# Reading a minibinder interface on Hypp759

The starting design is a 74-residue helical minibinder that rests its first two helices against Hypp759, a protein from Branchiostoma.

Target sequence: MCVLKKNNFDSVLKVEIVDSRGQTVRCRKSLLYGQSEFFREKFAKQAIQTEEKTVVTLGEGIRAEDLRSLLEMLKKGRVSSDISKVFRVASVAKKLRFQTALALCRERVLLELGENNCASIARTAHLLNLPDLENAALEFAPNNVNWK

Starting binder: NSPMEKLIDKFEKQFSGENFTLDDLEDATYLFEVLVQQAIRENGGKDPEKMIKYIEQITKVFIKIAKKILKSLQ

Backbone model:
């Protein structure tokens, strides 16, 4: 029988992330450390303790569901075809400084730009405080389009 | 055994299996980075010889683990 590692680093390698509604995401610290400056900074301050579970509480306005979608996008390399979902993931990626994920979301939205949606995309990017994406949508407009 | 020596031992034992994935290399790299940071933080200002000893030990263990994982991924 193989020795099960009761006192191994499983509790050190994993994190439970909890949003303000109590919903959770469980994932590897190594993934977050490599992909997110927010989590890199948070985990760099910890002394390693082999017996203590790591829990991180998300700030208001960040939903665990959207973080989970972000992490799935990074694992699969695929971005949702639902543009509203892409914007929610991009907002989380910006807030938690997931630069690769943010770039993927930006590229996906840019592929969808057209005359019919550039105003809506610019407006949504503005509301979500995504100025690079907002500027790209505004520059796409072919003429002096009046934005509301 | 010191707390750092216990952590180094557990680091080595964490990767004692045979069927590794790229996730295992990411986990090993993470543990390497944070253990080195901890050795520096706990010893660097007051016992630099001990800090260097621990960094050498952590590095030797990491290289052994990385070679094992990379062979498994081939």

Binder helix 1 lies over the target's F9. Helix 2 runs from the target's R28, past L13 and Y33, to the loop carrying I48. All structures and binding effects here come from a computer model, not from experiments. Each trial mutates the incumbent, the best design so far, and is compared with it.

## K13R and F15R

Neither binder K13, in helix 1, nor F15, in the following loop, has a steady target contact. Do arginines here matter?

The modelled interaction gets weaker. Neither arginine engages the target, while binder K10 loses target T50. The local contacts offer no explanation, so the effect may be indirect.

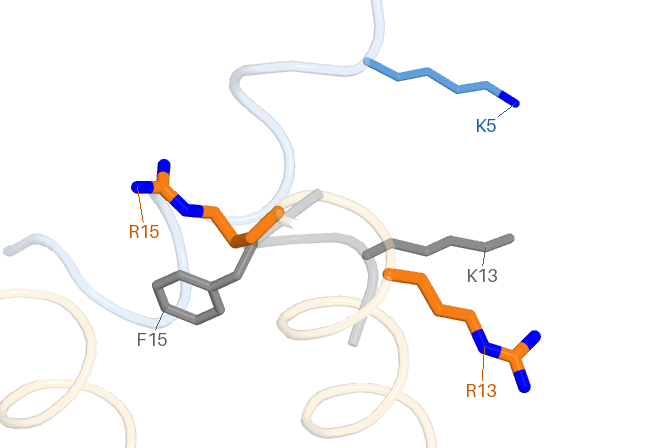
K13R and F15R near target K5, with old side chains gray, new ones orange and target residues blue. Each close-up shows one of several predicted models, with close polar atoms joined by dashes; the description keeps to bonds found in a majority of the models.

## Q14R and Q38R

Binder Q14 and Q38 hydrogen-bond to the backbone of target F9 and I48, respectively. How does arginine fare in their place?

The pair is predicted to destabilize the complex. R14 forms a salt bridge with target D10 and R38 touches target Q49, but both backbone bonds disappear. The shorter amides probably fit better.

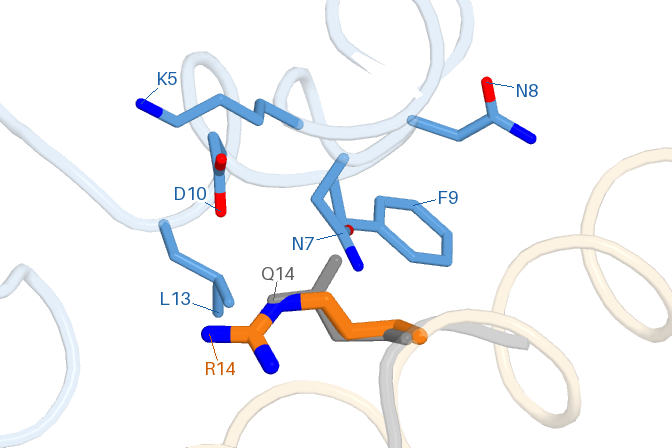
Q14R beside target N7, F9, D10 and L13.

## Y30M and L31I

In helix 2, binder Y30 sits among target L13, K29, S30 and Y33, while L31 meets target F9 and L13. What do methionine and isoleucine bring?

Binding is predicted to weaken sharply. The binder shifts, and although I31 keeps its partners, M30 retains only target K29 and S30. Losing the broad ring is a plausible cause, though the mutations are not separated.

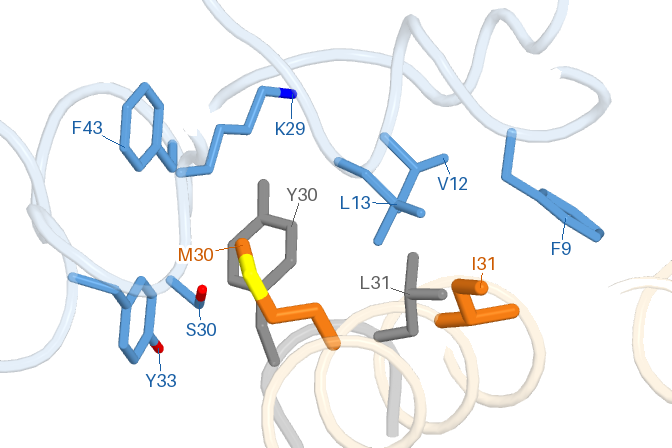
Y30M and L31I among target F9, L13, K29, S30 and Y33.

## E26D and D27E

Binder E26 and D27 both form salt bridges with target R28, and D27 also hydrogen-bonds to target S30. What happens when the acids trade lengths?

The result is far inferior by the score. E27 keeps its bridge but loses the hydrogen bond, and D26 only grazes target S30. Reach seems to matter as well as charge.

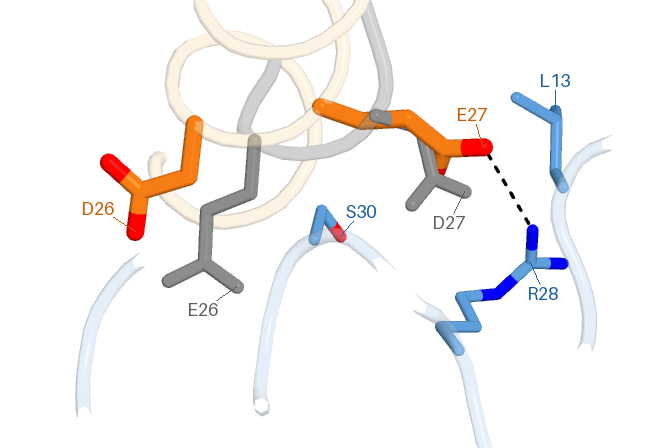
E26D and D27E facing target L13, R28 and S30.

## Y30V

Can valine alone stand in for binder Y30 against target L13, K29, S30 and Y33?

The modelled interaction gets much weaker, and no reliable binding arrangement emerges. Valine is probably too small to span this patch.

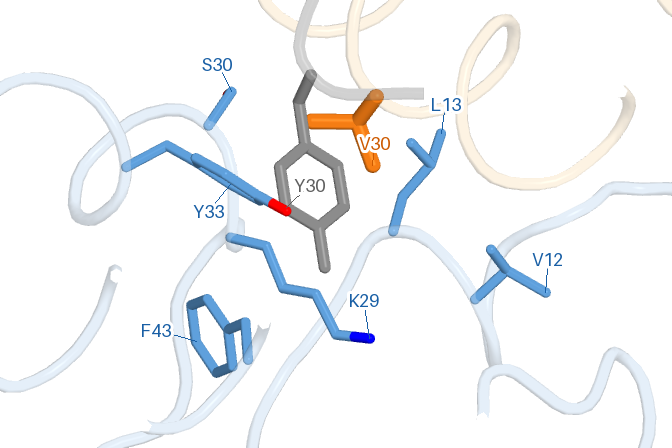
Y30V beside target L13, K29, S30 and Y33.

## S16D

Binder S16 lies in a loop, without lasting target contact. What does a negative charge do there?

Predicted binding stays about the same, so the incumbent remains. D16 also finds no steady partner, which likely explains the indifference.

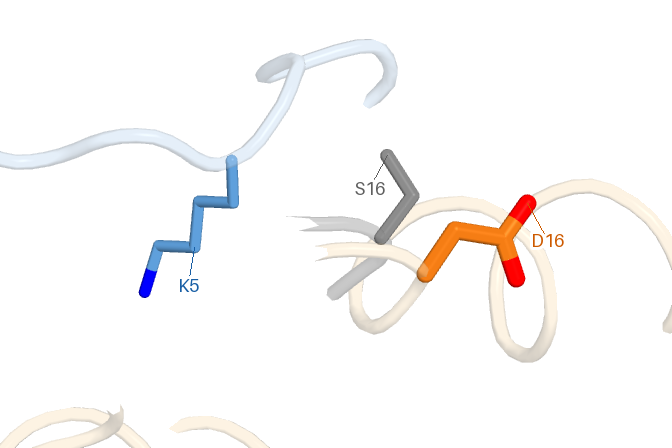
S16D near target K5.

## E26D

What follows if only binder E26, which pairs with target R28, is shortened?

The score is essentially unchanged, and the mutation is not kept. D26 merely brushes target R28 and S30, so this bridge appears dispensable. The earlier double mutant's loss therefore points to D27E, alone or in combination.

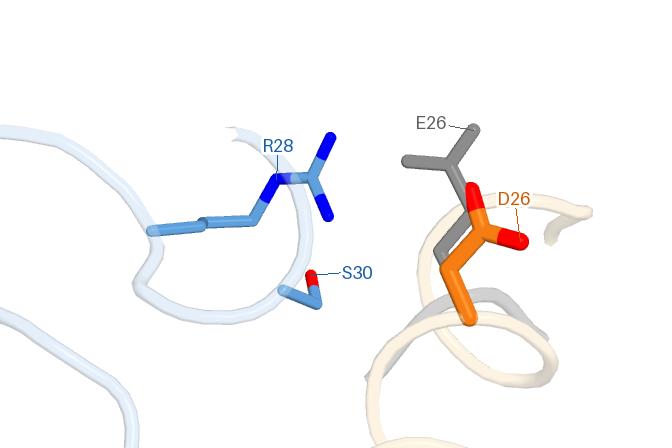
E26D beside target R28 and S30.

## K10E and Y30V

Binder K10 touches target F9 and hydrogen-bonds to target T50, while Y30 covers the patch around target Y33. How does a charge reversal combine with valine?

Together they are predicted to destabilize the complex greatly, and the model cannot place the binder with confidence. Y30V does this by itself, so K10E cannot be judged here.

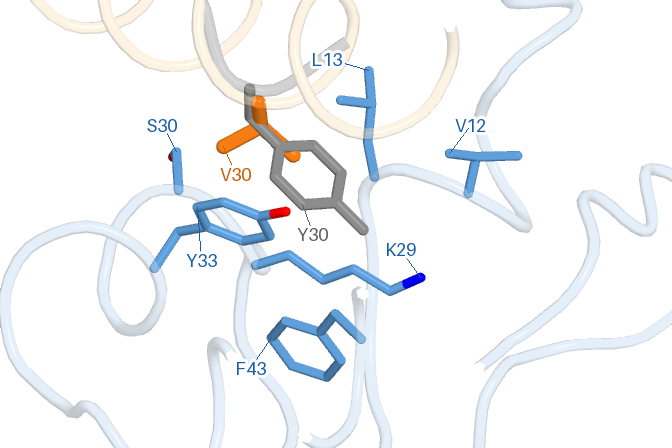
Y30V amid target L13, K29, S30 and Y33.

## Y30F and V34M

Binder Y30 leans on target L13, K29, S30 and Y33, and a turn away V34 touches only target I48. What comes of dropping the hydroxyl and lengthening that neighbor?

The modelled interaction gets stronger, and this becomes the incumbent. F30 trades target L13 for F43, while M34 reaches target Y33 and A44 as well as I48. Keeping a ring while covering more nonpolar surface probably helps, though neither mutation is isolated.

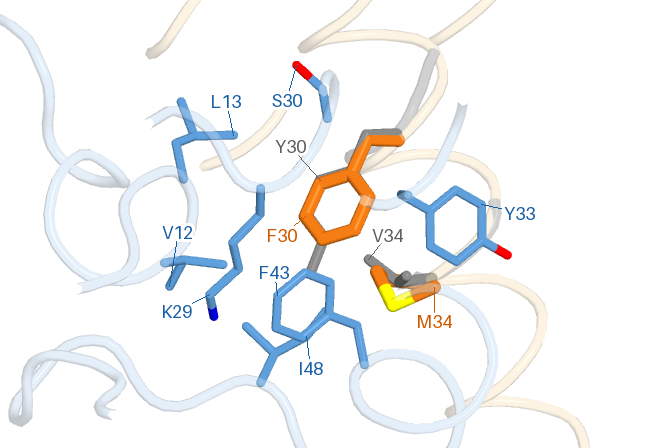
Y30F and V34M among target L13, Y33, F43 and I48.

## K10M and Q37I

Binder K10 still contacts target F9 and T50, whereas Q37 scarcely reaches target Y33 and A44. Do nonpolar side chains suit these spots?

The pair is predicted to stabilize the complex, and both mutations carry forward. M10 nestles against target N8, F9 and T50, and I37 settles on target A44. The added packing may outweigh lysine's lost hydrogen bond.

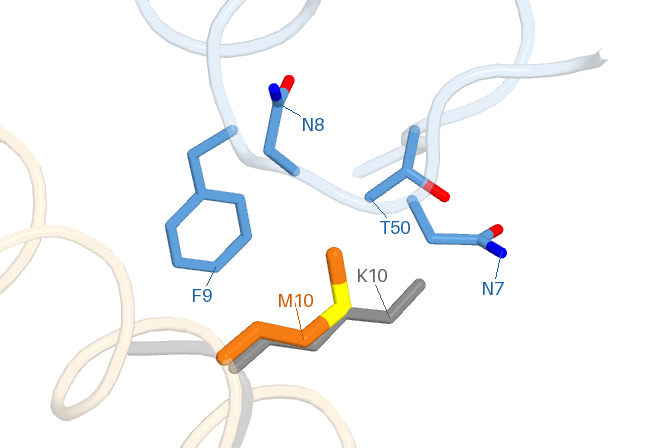
K10M against target N8, F9 and T50.

## D23E

Binder D23 forms a salt bridge with target R28. Does an extra carbon make a difference?

Predicted binding hardly moves, and the incumbent stands. E23 makes the same contacts, suggesting that either acid can reach from here.

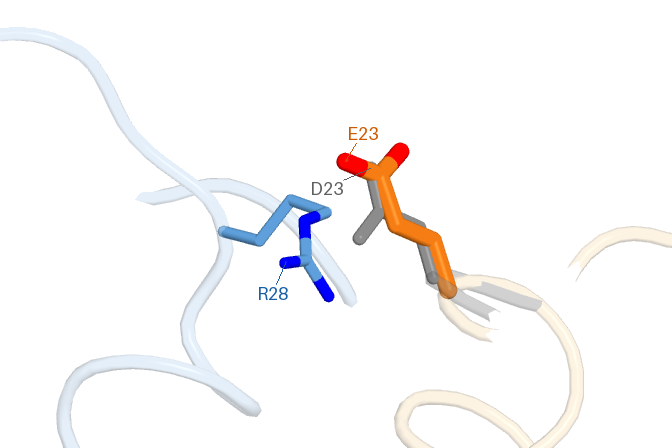
D23E next to target R28.

## E33L and E49K

Binder E33 rests against target Y33 and hydrogen-bonds to it, while E49, in helix 3, has no steady target contact. What does replacing both acids do?

This design is inferior by the score. L33 still touches the tyrosine but cannot hydrogen-bond, and K49 finds no partner. The missing bond is a likely cause, though E49K may contribute.

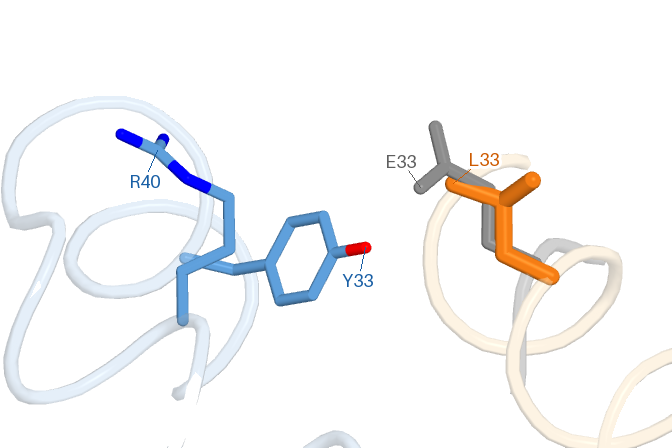
E33L beside target Y33 and R40.

## D27Y and E33D

Binder D27 contacts target L13, R28 and S30, and E33 bonds to target Y33. How do a ring and a shorter acid perform?

The modelled interaction weakens drastically, leaving no trustworthy pose to inspect. Tyrosine cannot form the salt bridge, and aspartate may fall short of target Y33, but their shares are unknown.

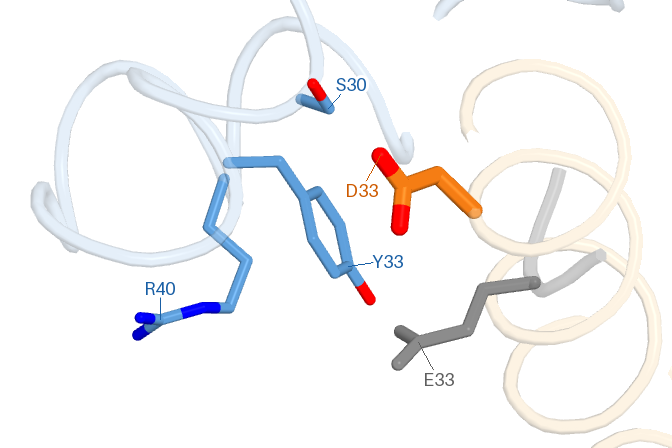
E33D near target S30, Y33 and R40.

## S2K

Binder S2, near the N-terminus, makes no consistent target contact. What does lysine do here?

It is predicted to strengthen binding and joins the incumbent. K2 lies against target T50 and forms a salt bridge with target E51. Its length and positive charge likely extend the interface to this loop.

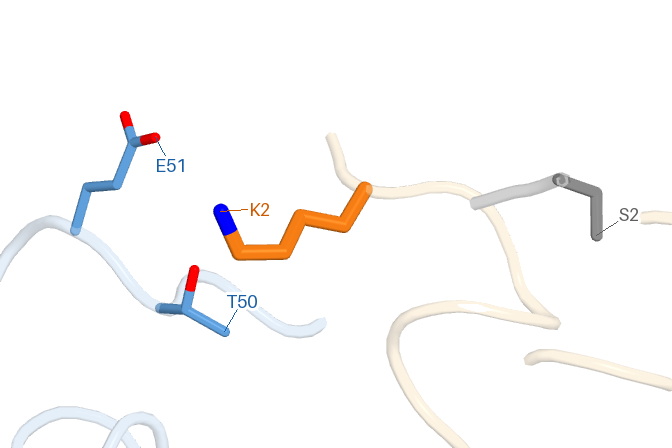
S2K beside target T50 and E51, with the old binder laid onto the new pose.

## D27W and I37L

Binder D27 touches target L13 and bonds to target R28 and S30, while I37 sits on target A44. What about tryptophan and leucine?

Predicted binding falls steeply. L37 keeps its contact, but W27 only presses against target L13 and R28, without either polar bond. Those lost bonds are the likelier cause.

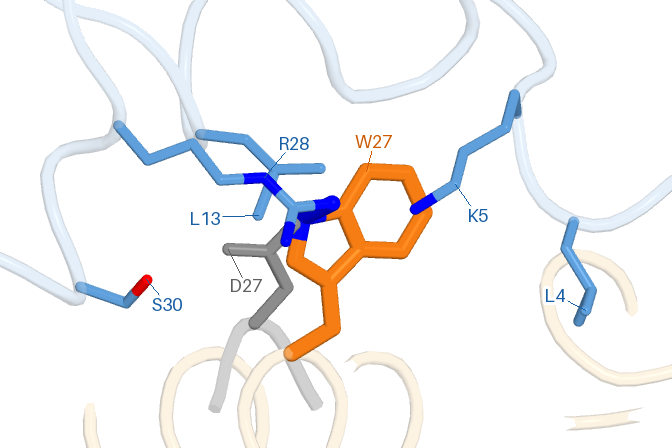
D27W among target L13, R28 and S30.

## M10E and E33L

Binder M10 covers target N8, F9 and T50, and E33 now pairs with target R40 as well as Y33. What if acidic and nonpolar character change places?

The exchange is predicted to destabilize the complex severely. E10 keeps only target F9, and L33 loses both polar bonds. Lost packing and lost pairing may each contribute.

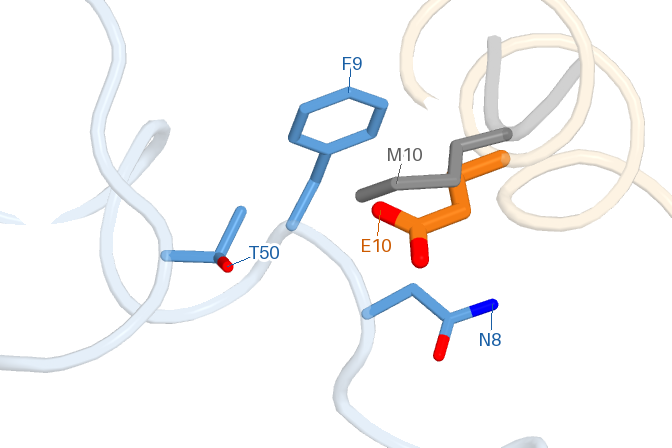
M10E beside target N8, F9 and T50.

## What the predictions favor

The best design carries S2K, K10M, Y30F, V34M and Q37I. It is far superior to the start by the score, with a confidently modelled interface.

Final binder: NKPMEKLIDMFEKQFSGENFTLDDLEDATFLFEMLVIQAIRENGGKDPEKMIKYIEQITKVFIKIAKKILKSLQ

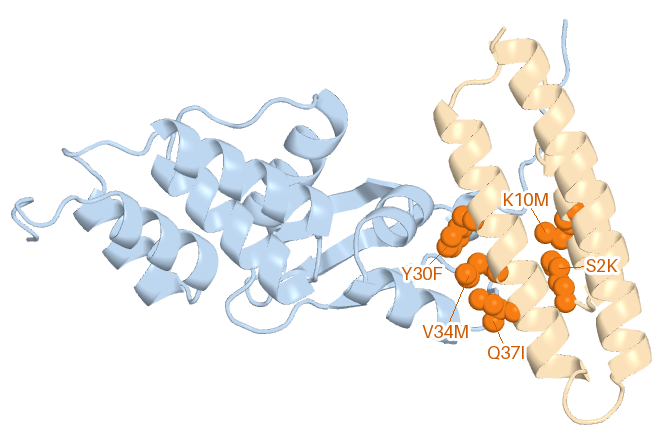
The whole final complex, with the target pale blue, the binder pale orange and the changed side chains as orange spheres.

The predictions favor a nonpolar center: an aromatic ring at binder position 30 against target Y33 and F43, methionine at 34 and isoleucine at 37 toward target A44, and methionine at 10 over target F9. Binder L7, L31 and L35 add packing on target F9, L13 and I48.

Around it, they favor polar side chains of suitable reach: aspartate at binder position 27 for target R28 and S30, glutamate at 33 for target Y33 and R40, glutamines at 14 and 38 for the target backbone, and lysine at 2 for target E51. Binder positions 23 and 26 tolerate either acid.

They disfavor shrinking binder position 30 to valine. With less certainty, because the mutations come in pairs, they also disfavor lengthening or enlarging D27, replacing E33, putting an acid at 10, and introducing arginines at 13 and 15 or at 14 and 38.